Mutating a nanobody against a DnaD domain protein

The target is a DnaD domain protein from Eubacteriales.

Target sequence: MYSKVIEFYLKKINSTASFSEVKLIDSYIDEMEEDLIIEAMNITIKNNKANTRYATRYIKAILDNWLNENITTLKQYRSKGGEQNARDEPTKRSFKKGYGTKI

Starting nanobody, numbered sequentially rather than by an antibody scheme: QVQLQESGGGLVQPGGSLRLSCAASGLIINVITMSWYRQAPGKERELVATTFVSDGSTQYADSVKGRFTISRDNAKNTVSLQMNSLKPEDTAVYYCNLWMVLRRAVYQYWGQGTQVTVSS

Predicted complex (target, then binder):
């Protein structure tokens, strides 16, 4: 099955992606709505992380945080304040809480 | 199961042209990208050009923009790289690459490479 997530990732995020990086992104397609995964990629672009060696880890951190909050659709994301929550993603929450994702 | 075979490499003078071709065989479905990479001795492999199957859009490394053109022939499962105004810096082994999706799995395939040498 064709995947708009993998196409967007290769086109906008990581044009030289390794197989393992693509497989990591692909693993989220079974866990959450494709449009929400693309939203994480839009956030990555907005934060100047696209086409850096950290791009995939940055996306992973966003997606894992959303899964932890039971956000799996774009509608759920929008209803919980949307872009504001994503912009605060790793820097503030990781430092303030003892259970935060160690990335 | 998928095989990629490059052709068209060779020796050419600076300023010359070459056209590389990559023929894909086997089970070719749901292709996302077809790309050309290159690797010079002692250097890391770099992306040269990509074409996206869904919309035909293309991307190029800055070092080749305006000189190289990637094109795809759907009927033959073939991607080509027209290389004009060649420079010694373009000397490398050129590899064809393909990403595709089959039954929810992502697959990447590489060709064996074709040598391009730009020298007087």
């Amino acid at each position: 099955m064709y995947s708009k997530v993998i196409e967007f990732y290769l086109k906008k995020i990581n044009s030289t992606a390794s197989f393992s990086e693509v497989k990591l992104i692909d693993s989220y397609i079974d866990e959450m709505e494709e449009d929400l995964i693309i939203e994480a990629m839009n956030i990555t672009i907005k934060n100047n992380k696209a086409n850096t060696r950290y791009a995939t880890r940055y996306i992973k951190a966003i997606l894992d945080n959303w899964l932890n909050e039971n956000i799996t659709t774009l509608k759920q994301y929008r209803s919980k304040g949307g872009e504001q929550n994503a912009r605060d993603e790793p820097t503030k929450r990781s430092f303030k809480k003892g259970y935060g994702t160690k990335i | 199961q998928v095989q990629l075979q490059e052709s068209g490499g060779g020796l050419v003078q600076p300023g010359g042209s070459l056209r590389l071709s990559c023929a894909a065989s086997g089970l070719i479905i749901n292709v996302i990208t077809m790309s050309w990479y290159r690797q010079a001795p002692g250097k890391e492999r770099e992306l040269v050009a990509t074409t996206f199957v869904s919309d035909g859009s293309t991307q190029y490394a800055d070092s080749v923009k305006g000189r190289f053109t990637i094109s795809r022939d759907n009927a033959k499962n073939t991607v080509s790289l027209q290389m004009n105004s060649l420079k010694p810096e373009d000397t490398a082994v050129y590899y064809c690459n393909l990403w595709m999706v089959l039954r929810r799995a992502v697959y990447q395939y590489w060709g064996q490479g074709t040598q391009v040498t730009v020298s007087s």

All structures and binding effects described here are computed, not measured.

1. Problem: In the binder's CDR2, F52 rests against target L10 and K11, and S57 hydrogen-bonds to that lysine. What does F52Q/S57Y do? Solution: The candidate ranks far lower, with no reliable binding pose. Losing the nonpolar ring may be responsible, though the two mutations cannot be separated. The starting sequence remains the working design.

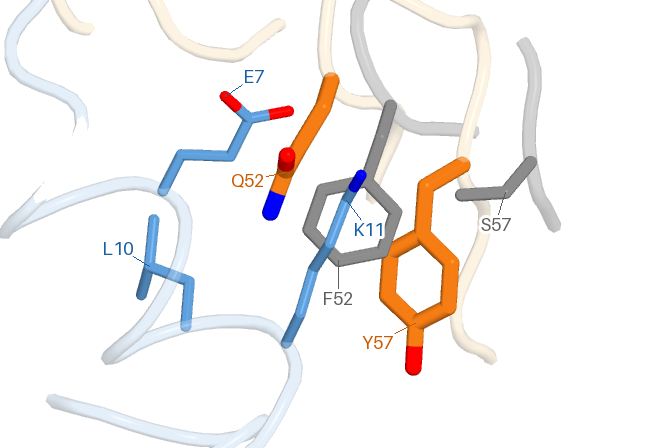
F52Q/S57Y beside target E7, L10 and K11, with old side chains gray, new ones orange and target residues blue. In every panel, a dashed line is a polar contact in that particular model; some don't hold up in repeat predictions, and the text doesn't count them.

2. Problem: Binder D55 forms a salt bridge with target K11 but lies near the like-charged E7. How does F52H/D55F fare, changing both this acid and the ring on target L10 and K11? Solution: The calculation strongly disfavors it and finds no dependable pose. Phenylalanine cannot form the salt bridge, and histidine may be too polar at position 52.

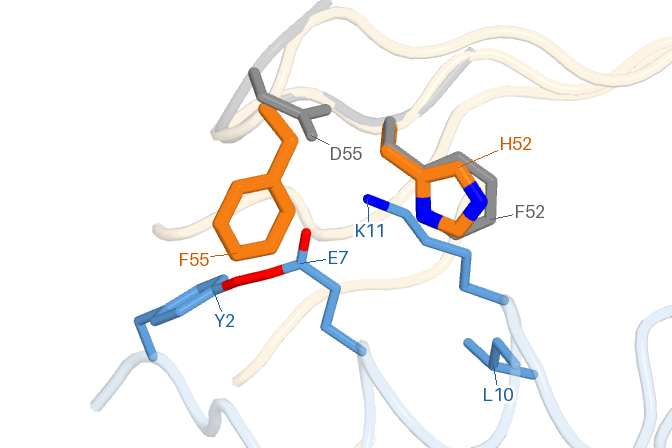
F52H/D55F laid onto the earlier design's pose, near target Y2, E7, L10 and K11.

3. Problem: D55E/R104D lengthens the acid paired with target K11 and reverses the charge of a CDR3 residue that grazes target D26 and D30. What follows? Solution: The pair is expected to reduce affinity. Binder E55 keeps the salt bridge and packs against K11, still near E7, while D104 only brushes D26. Placing an acid beside the target's aspartates is a plausible cost.

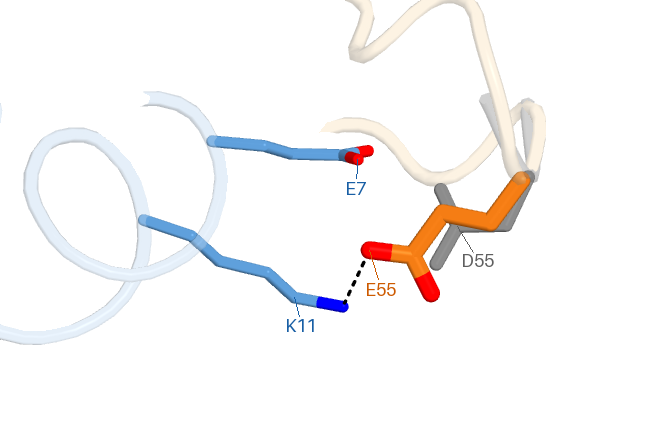
D55E near target E7 and K11, with the old binder laid onto the new pose.

4. Problem: Binder I32, in CDR1, packs against target I6 and E7. In CDR2, S54 touches target Y2 and hydrogen-bonds to E7, while Q59 bonds to the backbone of target K11. Where does I32L/S54A/Q59P rank? Solution: Far lower, and its placement is uncertain. Alanine and proline cannot make those side-chain hydrogen bonds, and proline may also distort the binder's backbone.

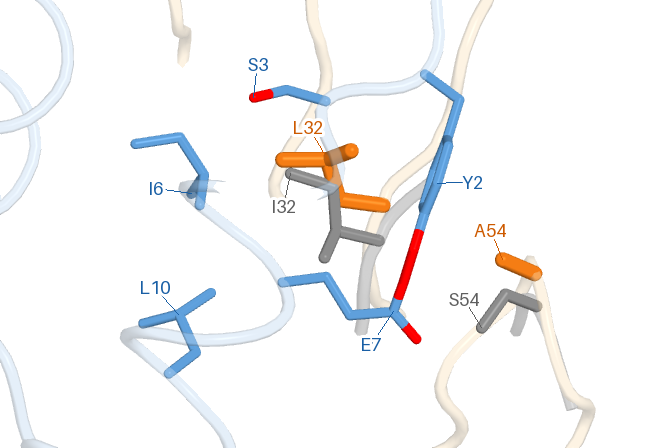
I32L/S54A with target Y2, S3, I6, E7 and L10.

5. Problem: F52N/V101Y replaces the ring on target L10 and K11 and enlarges a CDR3 valine that skims target M1 and S3. What is predicted? Solution: A large loss of affinity is expected, and no convincing complex emerges. Another polar replacement at binder position 52 points toward a need for nonpolar packing, although the new tyrosine could contribute.

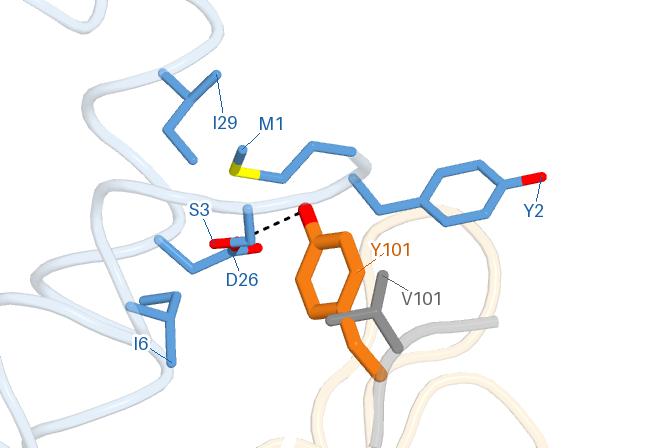
V101Y among target M1, Y2, S3, I6, D26 and I29.

6. Problem: Binder T33, in CDR1, lightly touches target L10, and binder S57 hydrogen-bonds to target K11. How does T33I/S57Y compare with the working design? Solution: It ranks lower. Both new side chains pack against those same partners, but the hydrogen bond goes. Contacts appear elsewhere, including a salt bridge from binder R103 to target E34, while binder N30, L47 and W99 lose target M1, S15 and L10, respectively. The added bulk may shift the binder unfavorably.

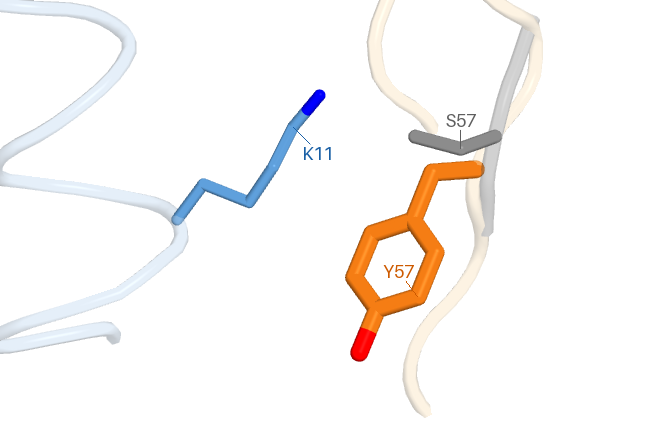
S57Y beside target K11.

7. Problem: Binder N30, in CDR1, lies against target M1, and binder F52 against target L10 and K11. What is the effect of N30W/F52Y? Solution: The candidate is strongly disfavored. Binder W30 packs against target Y2, while Y52 keeps the ring's contacts and adds a hydrogen bond to the L10 backbone. These contacts do not explain the drop.

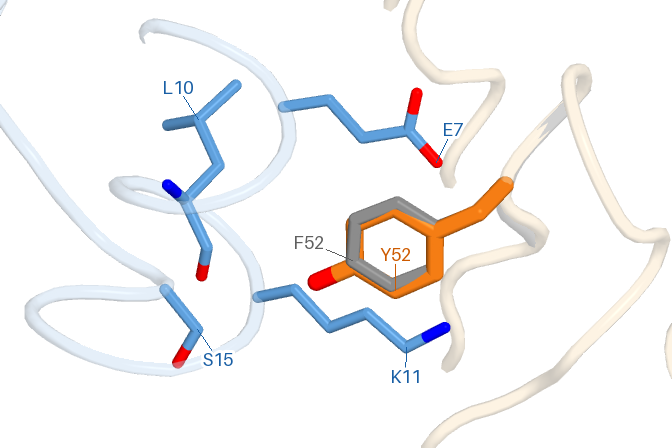
F52Y with target E7, L10, K11 and S15.

8. Problem: In CDR3, W99 nestles among target L10, S18, F19 and V22. Binder M100 has no steady partner, and V106 meets target V22 and D26. How does W99Y/M100R/V106L fare? Solution: It ranks far lower and lacks a trustworthy pose. Tyrosine probably covers this largely nonpolar patch less well than tryptophan, but any of the three mutations could matter.

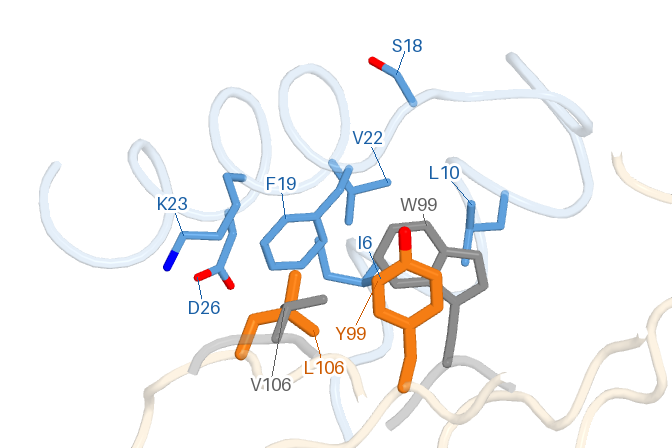
W99Y/V106L with target I6, L10, S18, F19, V22, K23 and D26.

9. Problem: D55Y/W99Y puts tyrosines in place of the acid bridging to target K11 and the tryptophan on target L10, S18, F19 and V22. What happens? Solution: Predicted affinity falls sharply, again without a reliable pose. The likely reason is that a charge pair and a broad packing surface are disturbed together.

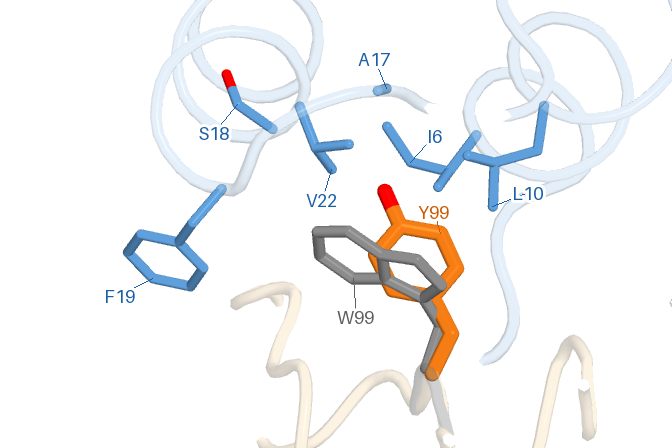
W99Y laid onto the earlier design's pose, near target L10, S18, F19 and V22.

10. Problem: Binder S54 touches target Y2 and hydrogen-bonds to E7, and binder Q59 bonds to the target K11 backbone. Where does S54K/Q59V rank? Solution: Far below the working design. Binder K54 lies against Y2 and E7 without forming a salt bridge, and V59 makes no lasting contact. The loss of both hydrogen bonds probably accounts for this.

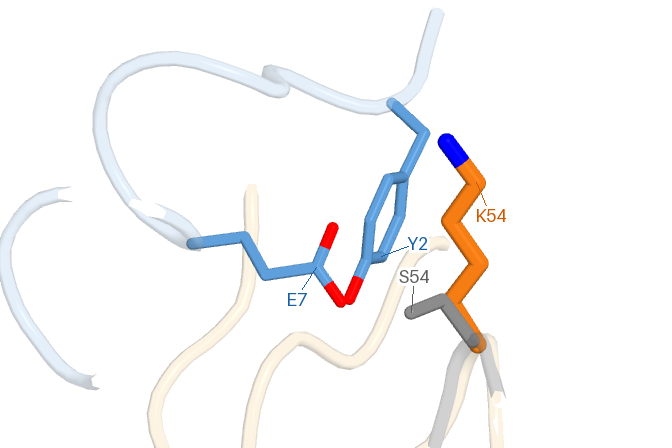
S54K beside target Y2 and E7.

11. Problem: In CDR3, V101 only skims target M1 and S3, and Y107 grazes target F19. What does V101T/Y107G do? Solution: It is expected to enhance affinity and becomes the working design. Binder T101 hydrogen-bonds to the M1 backbone, while G107 stays marginal to F19. Binder S54 loses its packing with target Y2, and S57 its bond to target K11. The new hydrogen bond may outweigh these losses, though removing the tyrosine could also help.

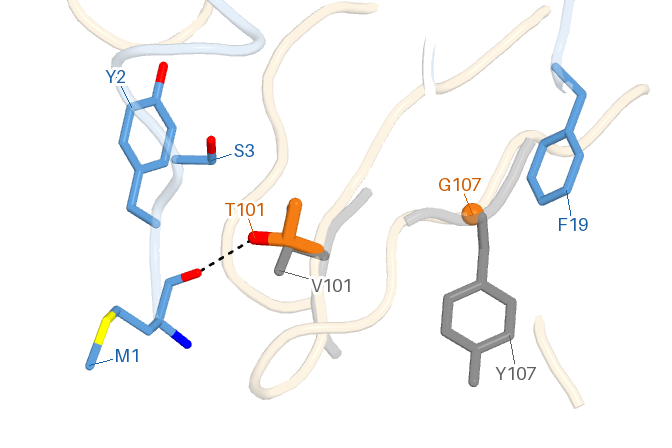
V101T/Y107G with target M1, Y2, S3 and F19.

12. Problem: Binder N30 now packs against target M1 and Y2, and D55 still pairs with target K11 close to E7. How does N30T/D55G fare? Solution: The calculation strongly disfavors it. Binder T30 keeps only Y2, G55 has no steady contact, and I32 loses its packing with Y2, although S57 regains its bond to K11. The salt bridge may be worth more than relief from the repulsion with E7.

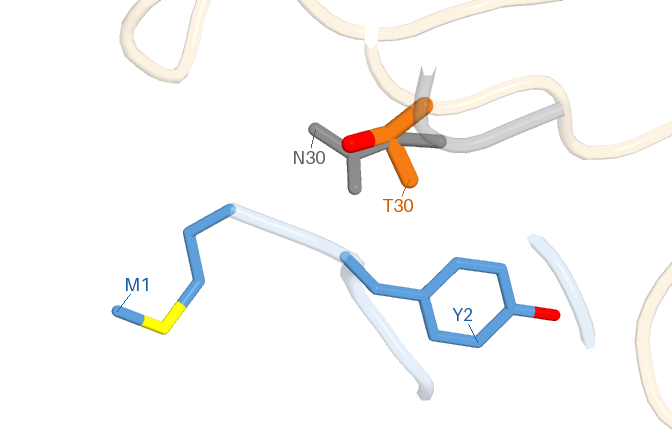
N30T beside target M1 and Y2.

13. Problem: N30G/M100Q removes the side chain lying on target M1 and Y2 and changes a CDR3 residue with no steady contact. What follows? Solution: The candidate ranks higher, and both mutations are carried forward. Binder G30 just brushes M1 and Y2, and Q100 remains without a partner. Binder T101 gains a backbone-to-backbone hydrogen bond with M1, while S54 and S57 recover their contacts with target Y2 and K11. Glycine may let the target's N-terminus settle against CDR3, but its effect is not isolated.

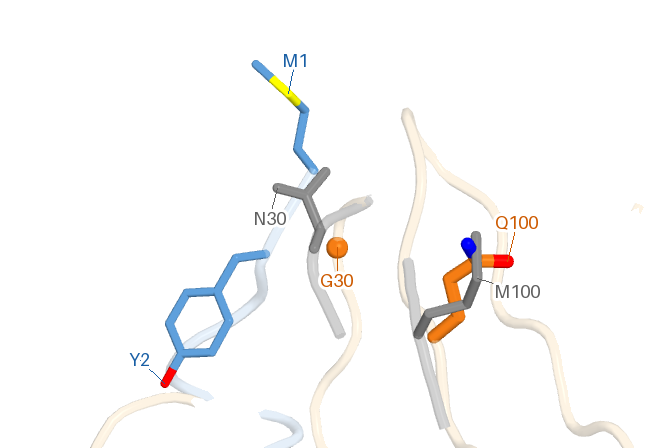
N30G/M100Q with target M1 and Y2.

14. Problem: Binder I32 packs against target Y2, I6 and E7, T33 grazes target L10, and S57 bonds to target K11. What is expected of I32G/T33S/S57I? Solution: It is expected to reduce affinity. Binder G32 loses steady contact, and S33 and I57 touch their partners only lightly. CDR3 rearranges, with T101 trading its hydrogen bonds to target M1 and S3 for a backbone-to-backbone bond with S3. The isoleucine at position 32 may help hold this end of the target in register.

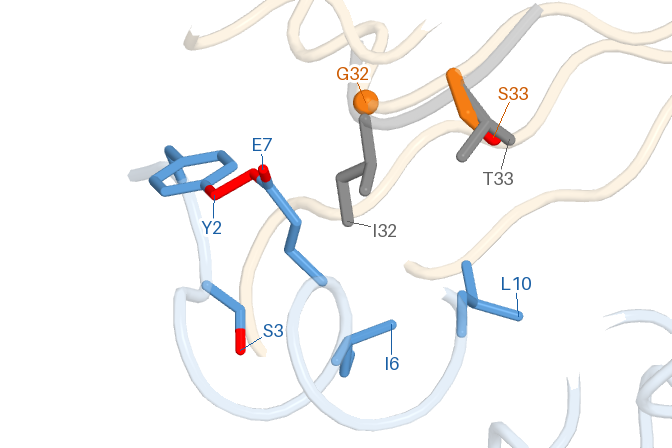
I32G/T33S near target Y2, S3, I6, E7 and L10.

15. Problem: G30E/I32P/T33S alters CDR1, where G30 brushes target M1 and Y2, I32 rests on target Y2, I6 and E7, and T33 skims target L10. Where does it rank? Solution: Far lower. Binder E30 packs against M1 and Y2 and bonds to the M1 backbone, while P32 retains only E7. Despite new CDR2 contacts, binder T101 loses its hydrogen bonds to target M1 and S3. Glutamate may compete for the N-terminus, and proline may reshape the loop.

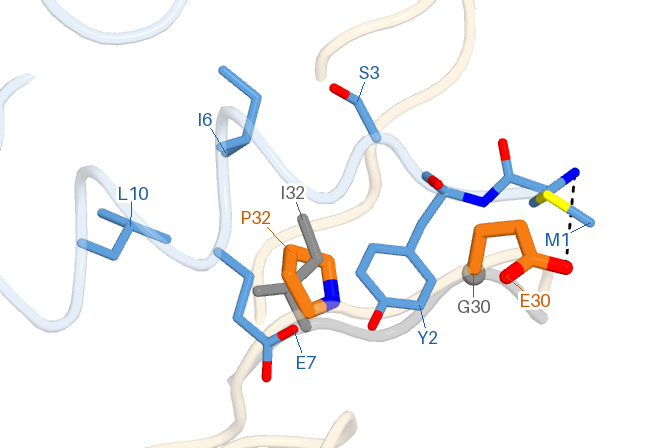
G30E/I32P with target M1, Y2, S3, I6, E7 and L10.

16. Problem: Binder T101 hydrogen-bonds to the backbone of target M1 and S3 and packs against S3 and I6. Binder T33 and L102 lightly touch target L10 and M1, respectively. How does T33S/T101R/L102V fare? Solution: It is favored by the calculation and becomes the working design. Binder R101 keeps the backbone-to-backbone bond with M1, forms a salt bridge with target D26 and packs against I29. Binder S33 and V102 remain peripheral, while F52 and Q59 add packing with target E7 and K11, respectively. Arginine's reach to the acid is the likeliest benefit, though it is not tested alone.

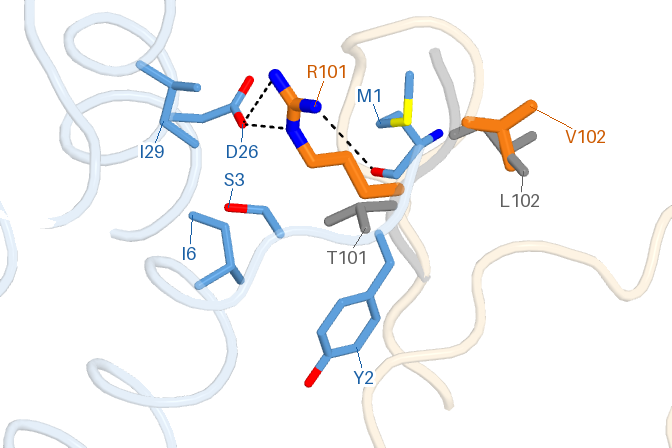
T101R/L102V among target M1, Y2, S3, I6, D26 and I29.

The best design overall carries N30G/T33S/M100Q/V101R/L102V/Y107G. It ranks far higher than the start, and its interface is predicted with confidence.

Final sequence: QVQLQESGGGLVQPGGSLRLSCAASGLIIGVISMSWYRQAPGKERELVATTFVSDGSTQYADSVKGRFTISRDNAKNTVSLQMNSLKPEDTAVYYCNLWQRVRRAVGQYWGQGTQVTVSS

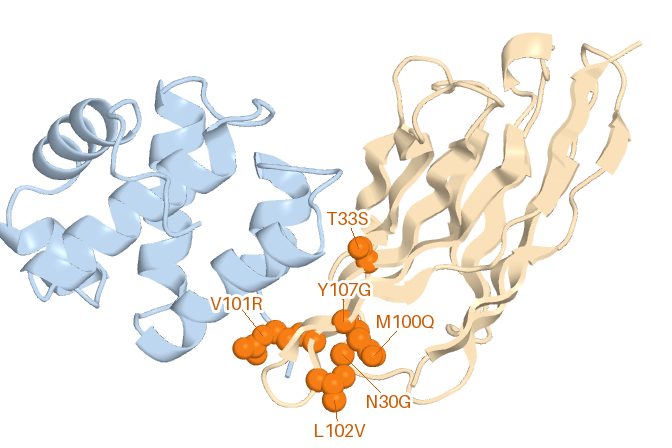
The final complex, with the target pale blue, the binder pale orange and side chains that differ from the start as orange spheres.

Because every candidate combines mutations, the preferences of single positions are inferences. The predictions favor a nonpolar core on the binder: I32 on target I6 and E7, F52 on target L10 and K11, and W99 and V106 around target F19 and V22, with framework L47 on target S15 and T16. They also favor polar CDR2 partners for the target's charges, namely S54 for E7 and D55, S57 and Q59 for K11. In CDR3, arginines at 101 and 104 suit target D26 and D30, while glycine at binder position 30 accompanies a backbone bond from position 101 to target M1.

The calculation disfavors candidates that make binder position 52 more polar, shrink W99, replace I32, strip CDR2 of its salt bridge or hydrogen-bonding side chains, or put an acid beside the target's aspartates.